Reshaping a minibinder against a bacterial PTS EIIA type-2 domain

The binder covered a surface of a bacterial PTS EIIA type-2 domain-containing protein where exposed hydrophobic side chains lay among positively charged ones. The effects described here come from computed structures and outcomes, and real binding may differ.

Target sequence: MELSEFISPQLTKLELSSTTKLDAIKELIDMLDTAGYLTDADAFLKSVLEREKVGSTGIGKGIAIPHSRTSTVREVVVAIGRSSAGIEFEALDNRPVHLVFLIAAPIESGGLYLKALARLSRLLRYQEFRTELMEAESVDEIIKIISAEEK

Starting binder, 83 residues: SEEEEKREEFREILRVAAEIIRLIVEGNPPNAEDLMSLVLGRVIYYYWEYAEEVEEELEEELDEDLEEFFEEYQEIVEEIKNQ

Here is the predicted structure of the unmutated complex.
């Protein structure tokens, strides 16, 4: 199973316009909804925000992984957003977030969600990988960078 | 060595995390998935911290330790569902 199965240029935003956690999550959810992956975007948003209340998914090094598993999601997908300016995400290391990976999953997809999270966490620990994503000049380049590291 | 001690510290964090996941799954609170997700985020946070503190030779061993944790996580969840 590869991350490239869950990502695409249509689900990647080269620069988020938002500077807050709420607006960044909304921006990515709007993108998923427009692409037809959500049956109820407002319900999915509420579910993601309920998870964020338990503890921020800004886990460090400029990375956030907001997520939810709900019946409002048609299949496992990952929406990607970059912010050169940085987003206030209440991250565990108290730094702004520059890369957001929003994971949407249906309830009966538990194993795929975990595999996606595990793969992302191993790739994202490398400073060089994070730098390549921040220096990418197009969404297609972001997708190629991620796909190339899986092989 | 100091690096072997850091790897063992990370492995102990993983053992505690797996025990916590087991307790959450067995207790089945209303917010079980959110609590398990919180634990996963903290495991990843520590994985990134310890990966910076060891040399390249032990980085692959930390990666294997993390992968073993995710496999154990999956087994814990499936074991409880079959009971």
């Amino acid at each position: 199973m590869e991350l490239s199965e869950f990502i695409s240029p249509q689900l990647t935003k080269l620069e988020l316009s938002s500077t807050t956690k709420l607006d960044a999550i909304k921006e990515l959810i709007d993108m998923l909804d427009t692409a037809g992956y959500l049956t109820d975007a407002d319900a999915f948003l509420k579910s993601v925000l309920e998870r964020e209340k338990v503890g921020s998914t800004g886990i460090g090094k400029g990375i956030a992984i907001p997520h939810s598993r709900t019946s409002t999601v048609r299949e496992v997908v990952v929406a990607i957003g970059r912010s050169s300016a940085g987003i206030e995400f209440e991250a565990l290391d108290n730094r702004p977030v520059h890369l957001v990976f929003l994971i949407a999953a249906p309830i009966e997809s538990g194993g795929l969600y975990l595999k996606a999270l595990a793969r992302l966490s191993r790739l994202l620990r490398y400073q060089e990988f994070r730098t390549e994503l921040m220096e990418a000049e197009s969404v297609d380049e972001i997708i190629k960078i991620i796909s190339a590291e899986e092989k | 060595s100091e690096e072997e001690e850091k790897r063992e510290e990370f492995r102990e964090i993983l053992r505690v995390a797996a025990e916590i996941i087991r307790l959450i799954v067995e207790g089945n609170p209303p917010n079980a998935e959110d609590l398990m997700s919180l634990v996963l985020g903290r495991v990843i946070y520590y994985y990134w911290e310890y990966a910076e503190e060891v040399e390249e030779e032990l980085e692959e061993e930390l990666d294997e330790d993390l992968e073993e944790f995710f496999e154990e996580y999956q087994e814990i969840v499936e074991e409880i569902k079959n009971q």

The binder's second helix lay across target R51, V54, I59, L92 and L117, while its third ran past target L114 and A118. Acidic binder residues paired with target K61, R69, R122 and R125. Each variant was made from the best design so far and compared with it.

D34W+S37L+R42I+E52R sharply lowered predicted affinity and gave no reliable pose. Binder D34 and S37 had packed against target R51, with S37 hydrogen bonding to it and to H67, and binder R42 had touched target L92. Leucine cannot make those side-chain bonds, and E52R reversed the charge facing target K61. Either could have contributed.

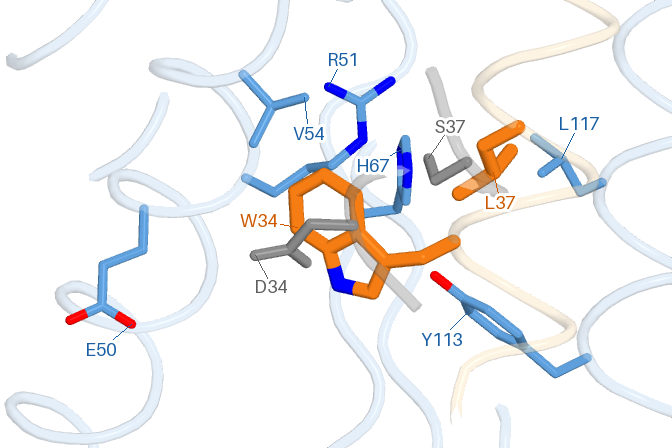
S37L and D34W near target R51 and H67, with old side chains gray, new ones orange and target residues blue. The close-ups each come from a single predicted structure, whose polar contacts are dashed; a bond that most other predictions lack is treated as absent in the text.

Carrying E33S+Y47F+W48Y+F70S, the binder was predicted to interact far more weakly, with no dependable placement. The mutations removed the acid paired with target R69 and the hydroxyl available to target R125. They also shrank both the tryptophan spanning target I59 to R125 and the side chain on target A118.

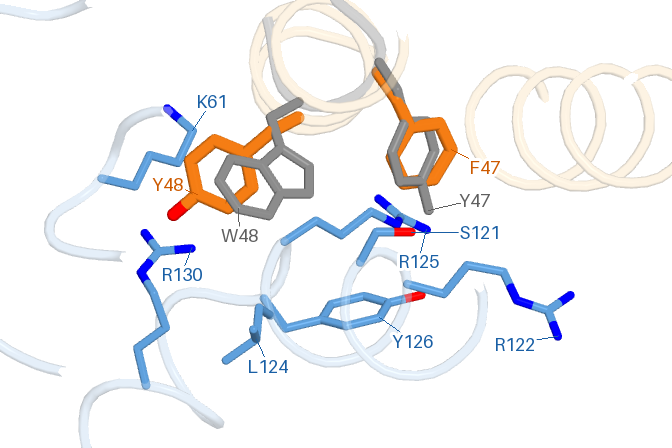
W48Y and Y47F, laid onto the earlier pose, near target K61, S121 and R125.

After F70Y, the modelled binder held on about as tightly as before. The ring in the third helix still touched target A118, and now also reached L114 and hydrogen bonded to S121. The hydroxyl may have gained only what it gave up in leaving water. The mutation was not kept.

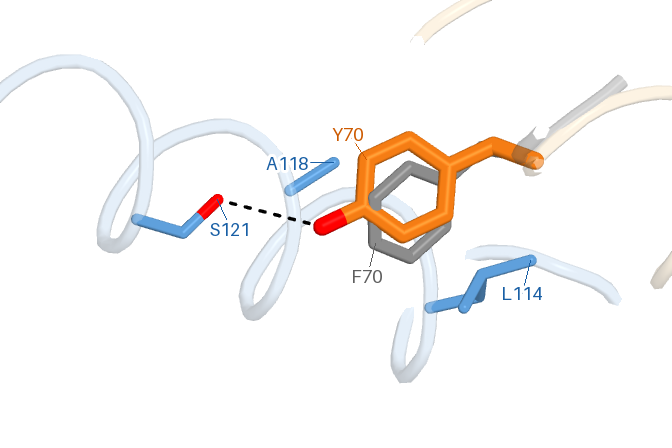
F70Y beside target L114, A118 and S121.

E33M+Y47D left the predicted hold much looser and the pose uncertain. Methionine could not replace the salt bridge to target R69. Aspartate might seem suited to target R122 and R125, but it lacks the reach and flat surface with which binder Y47 had lain against them.

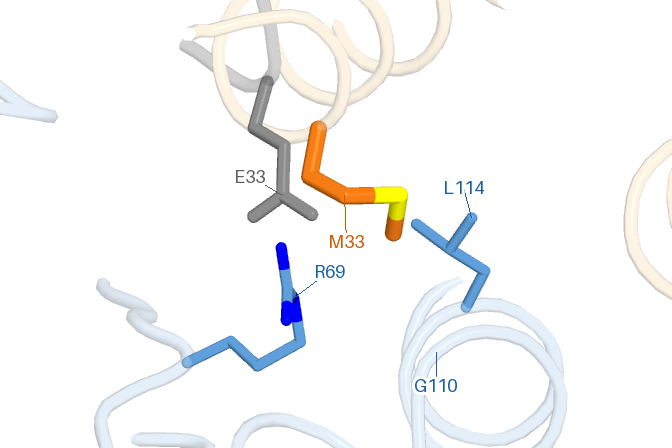
E33M with target R69, G110 and L114.

For E33Q+L38F+A51Q+E67A, the calculation suggested far poorer binding and settled on no pose. The binder lost the charges paired with target R69 and R122, and its side chains against target V54 and R125 grew. Lost attraction and crowding were both possible causes.

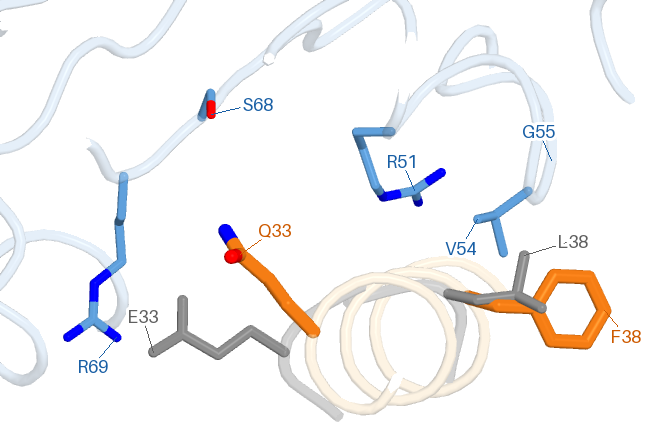
E33Q and L38F, laid onto the earlier pose, near target V54 and R69.

Within the binder, E33P+E52Q+E59D+D63R greatly decreased expected affinity, again without a trustworthy pose. All the replaced residues had formed salt bridges. The acids facing target R69 and K61 became neutral, while at target R125 one partner was shortened and another turned positive, probably a poor match for this basic surface.

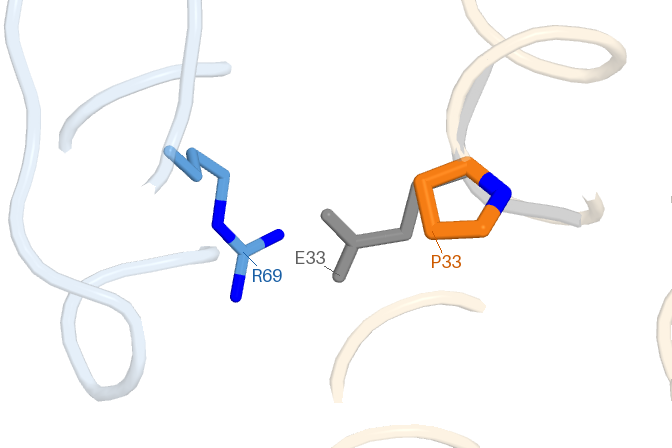
E33P, laid onto the earlier pose, beside target R69.

Relative to the starting design, still the best so far, L38K+E52F lowered predicted affinity steeply. No convincing complex emerged. The variant put a charge where leucine had touched hydrophobic target V54, and an uncharged ring where glutamate had paired with target K61.

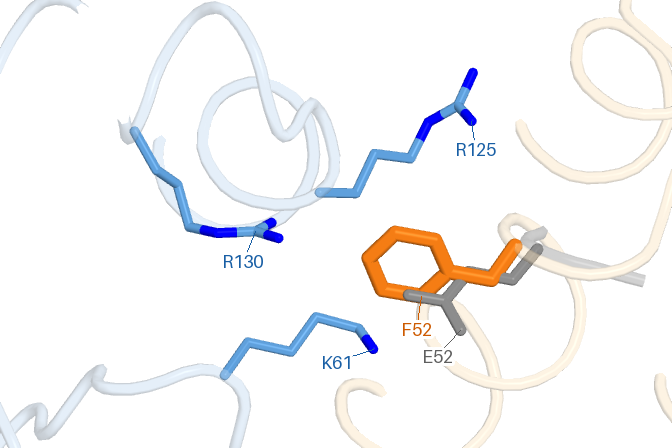
E52F, laid onto the earlier pose, near target K61 and R125.

With G41T, the computed interaction was stronger. Glycine in the second helix had only grazed target I59. Threonine, which offers a methyl and a hydroxyl, packed against I59 and hydrogen bonded to target R51, apparently filling a gap with suitable chemistry. Binder D63 also gained a salt bridge to target R122. This became the best design so far.

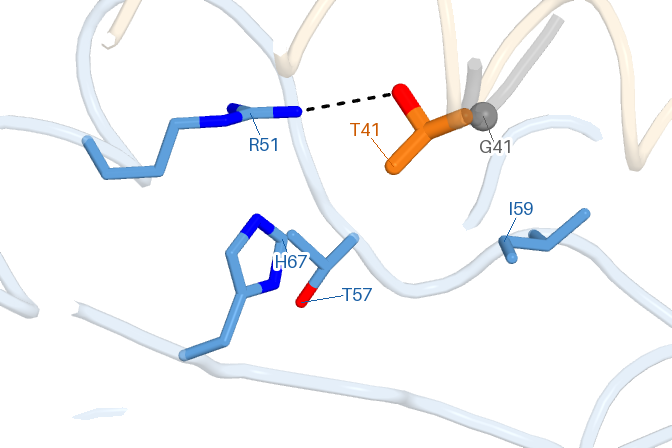
G41T among target R51, T57, I59 and H67.

After Y45K+Q74H, the binder was expected to hold on more tightly, and both mutations were carried forward. Lysine lay against target I59 and L92 as tyrosine had, presumably using its hydrocarbon stem. Histidine packed against target L114, which glutamine had only brushed. Yet binder T41 lost its packing on I59, W48 its packing on target S121, and D63 its bridge to target R122, so the contacts did not fully explain the gain.

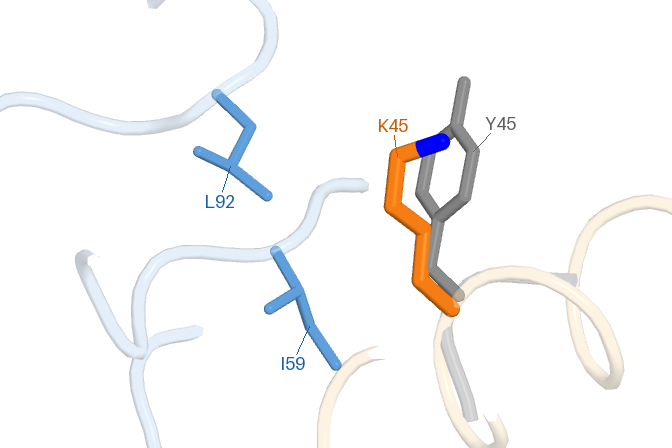
Y45K against target I59 and L92.

D34H+S37D loosened the modelled hold and was dropped. Histidine touched target E50 as well as R51. Aspartate gained a salt bridge to target R69 and a hydrogen bond to Y113, but gave up serine's bonds to target R51 and H67. Those may have mattered more, or the charge may have been costly to bury.

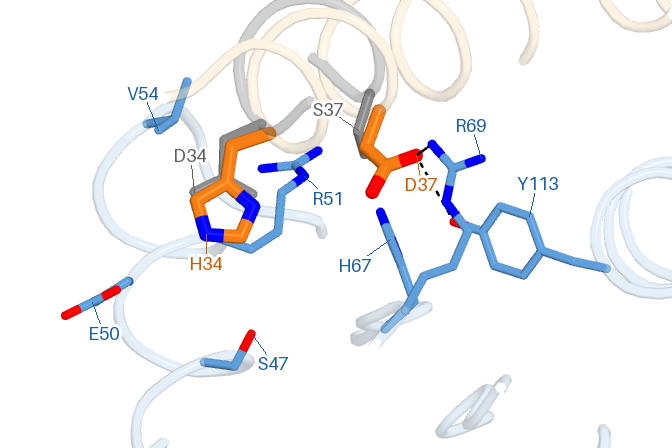
S37D and D34H near target E50, R51, H67, R69 and Y113.

Predictions for D34A+L62I+E67D+K81Y pointed to poorer binding, so it too was set aside. Alanine largely withdrew from target R51, while binder I62 and Y81 made only glancing contact. Binder D67 formed a salt bridge to target R122, which E67 no longer did steadily. Lost packing at R51 was a plausible cause, though it was not tested alone.

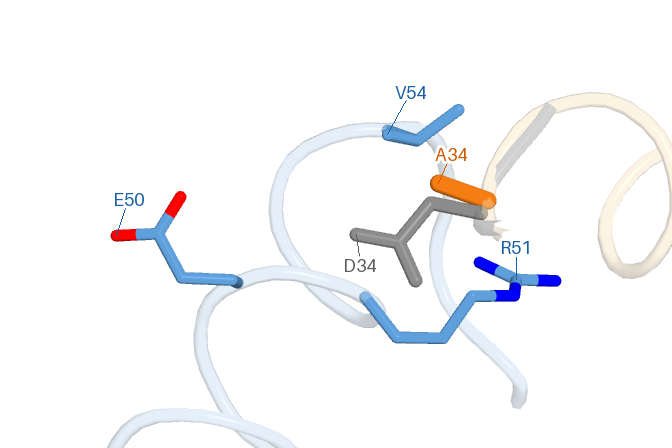
D34A near target E50, R51 and V54.

The W48L mutation decreased predicted affinity and was not kept. Tryptophan had touched target I59, K61, I63, L124 and R125 and hydrogen bonded to the backbone of S121. Leucine reached only I59 and R125, and binder L40 and I44 lost their packing on target L117. In this setting, the smaller side chain seemed to leave the interface underfilled.

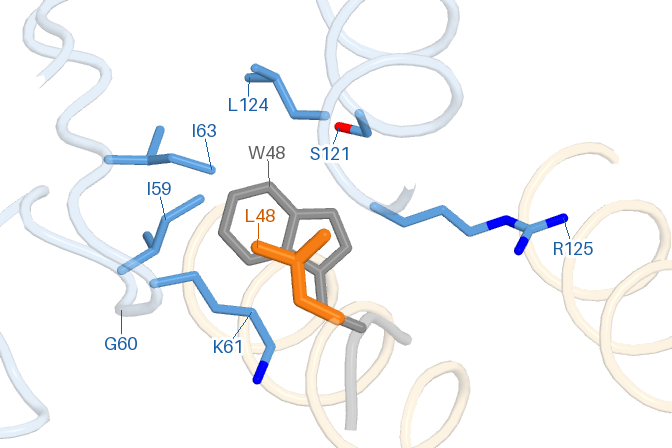
W48L among target I59, K61, I63, S121, L124 and R125.

Against the best design so far, E33D+L38F+D63L+K81R lowered computed affinity and was discarded. Binder D33 kept the bridge to target R69, and F38 touched target G55 as well as V54. However, L63 traded a salt bridge with target R125 for packing on R122, and R81 brought a like charge close to R69. The poorer charge match may have outweighed the added packing.

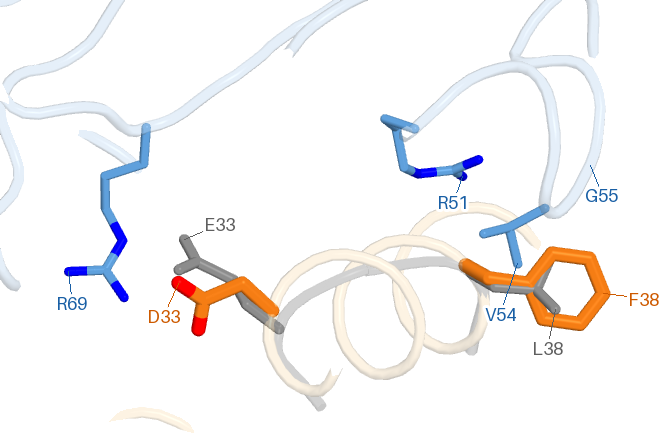
L38F and E33D near target V54, G55 and R69.

Carrying D34H+W48L+E59A+F70M, the binder formed a stronger predicted interaction, and all four mutations were kept. Histidine spread across target E50, R51 and V54. Leucine touched target I59, K61 and R125, and methionine stayed on target L114 and A118 but left L117. Alanine gave up the bridge to target R125, while binder E56 formed one and hydrogen bonded to target Y126.

W48L had fared worse alone, and D34H had fared worse alongside S37D. Their effects may depend on their neighbors, or the other mutations may have compensated. No single mutation could take the credit.

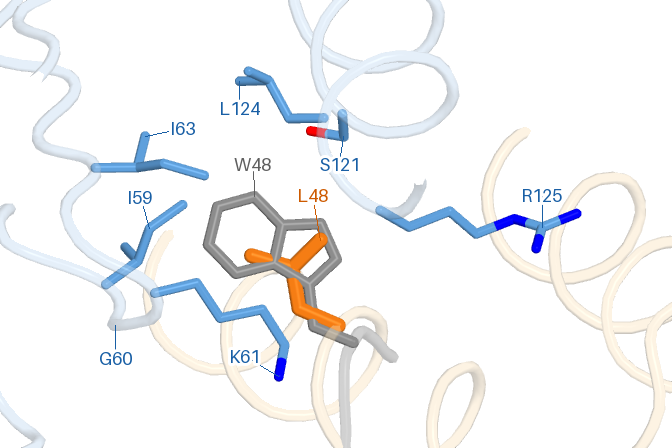
W48L among target I59, K61, I63 and R125.

After E60M+L66Q, the binder was predicted to hold on more loosely, and neither mutation was retained. Position 60 still only skimmed target R125, now without a complementary charge. Glutamine hydrogen bonded to target S121, but binder L40 lost contact with target L117. As with F70Y, a new bond to S121 came with no overall gain.

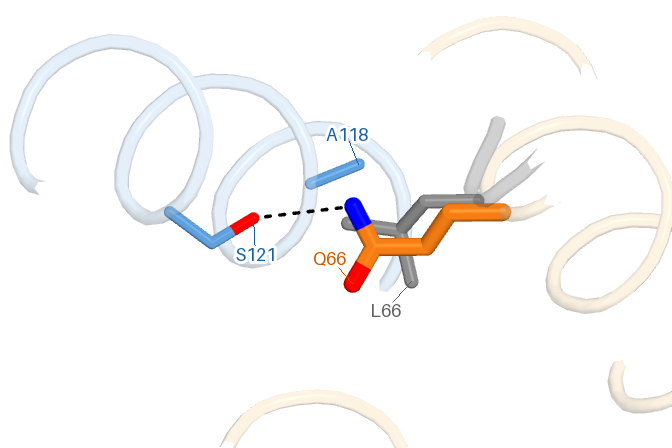
L66Q near target A118 and S121.

R42L+I44H+L48N+E52Q left the computed hold far looser and changed the pose, so it was rejected. Binder position 42 left target L92, and position 44 moved from target L117 to I59. Binder N48 bonded to the backbone of target I59 and touched L92 and D93, while Q52 lost the bridge to target K61. Polar groups in the hydrophobic center, along with the missing charge, probably disfavored the original placement.

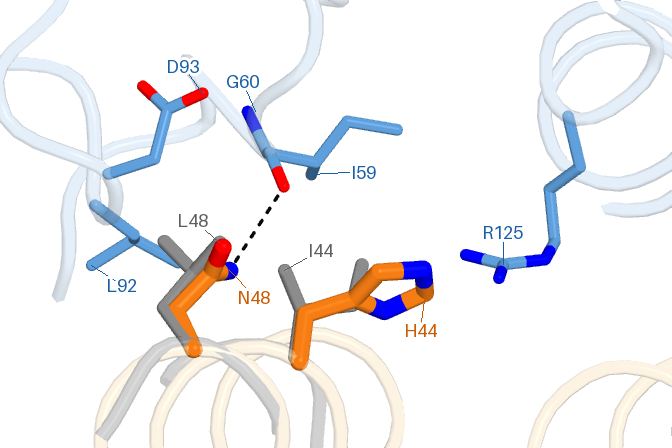
L48N and I44H near target I59, L92 and D93, with the old binder laid onto the new pose.

The best design overall carried D34H+G41T+Y45K+W48L+E59A+F70M+Q74H. It had a confidently modelled interface and was predicted to bind far better than the starting design.

Final binder: SEEEEKREEFREILRVAAEIIRLIVEGNPPNAEHLMSLVLTRVIKYYLEYAEEVEEELAEELDEDLEEFMEEYHEIVEEIKNQ

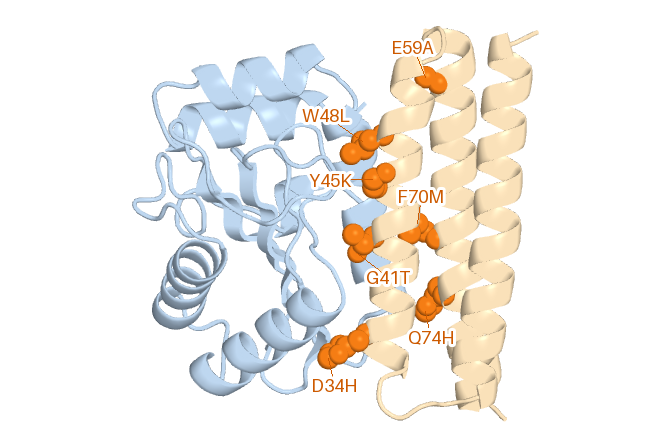
The whole final complex, with the target pale blue, the binder pale orange and side chains that differ from the start as orange spheres.

The predictions favor a hydrophobic center bordered by acids. Binder L38, L40, I44, L48 and M70 covered target V54, I59, L114, L117 and A118, with R42 and K45 against target L92, Y47 against target R122 and R125, and Y73 and H74 near target L114 and G111. Around target R51, they favor small hydroxyl side chains at binder positions 37 and 41, with threonine at 41 the only gain traced to a single mutation. Histidine fitted at position 34.

They also favor acids at binder positions 33 and 52 for target R69 and K61, and at 56, 63 and 67 for target R125 and R122, although this evidence came from combined mutations. They argue against removing those acids, placing positive charges near the target's basic residues, making the center polar, or shrinking W48 to leucine without accompanying changes.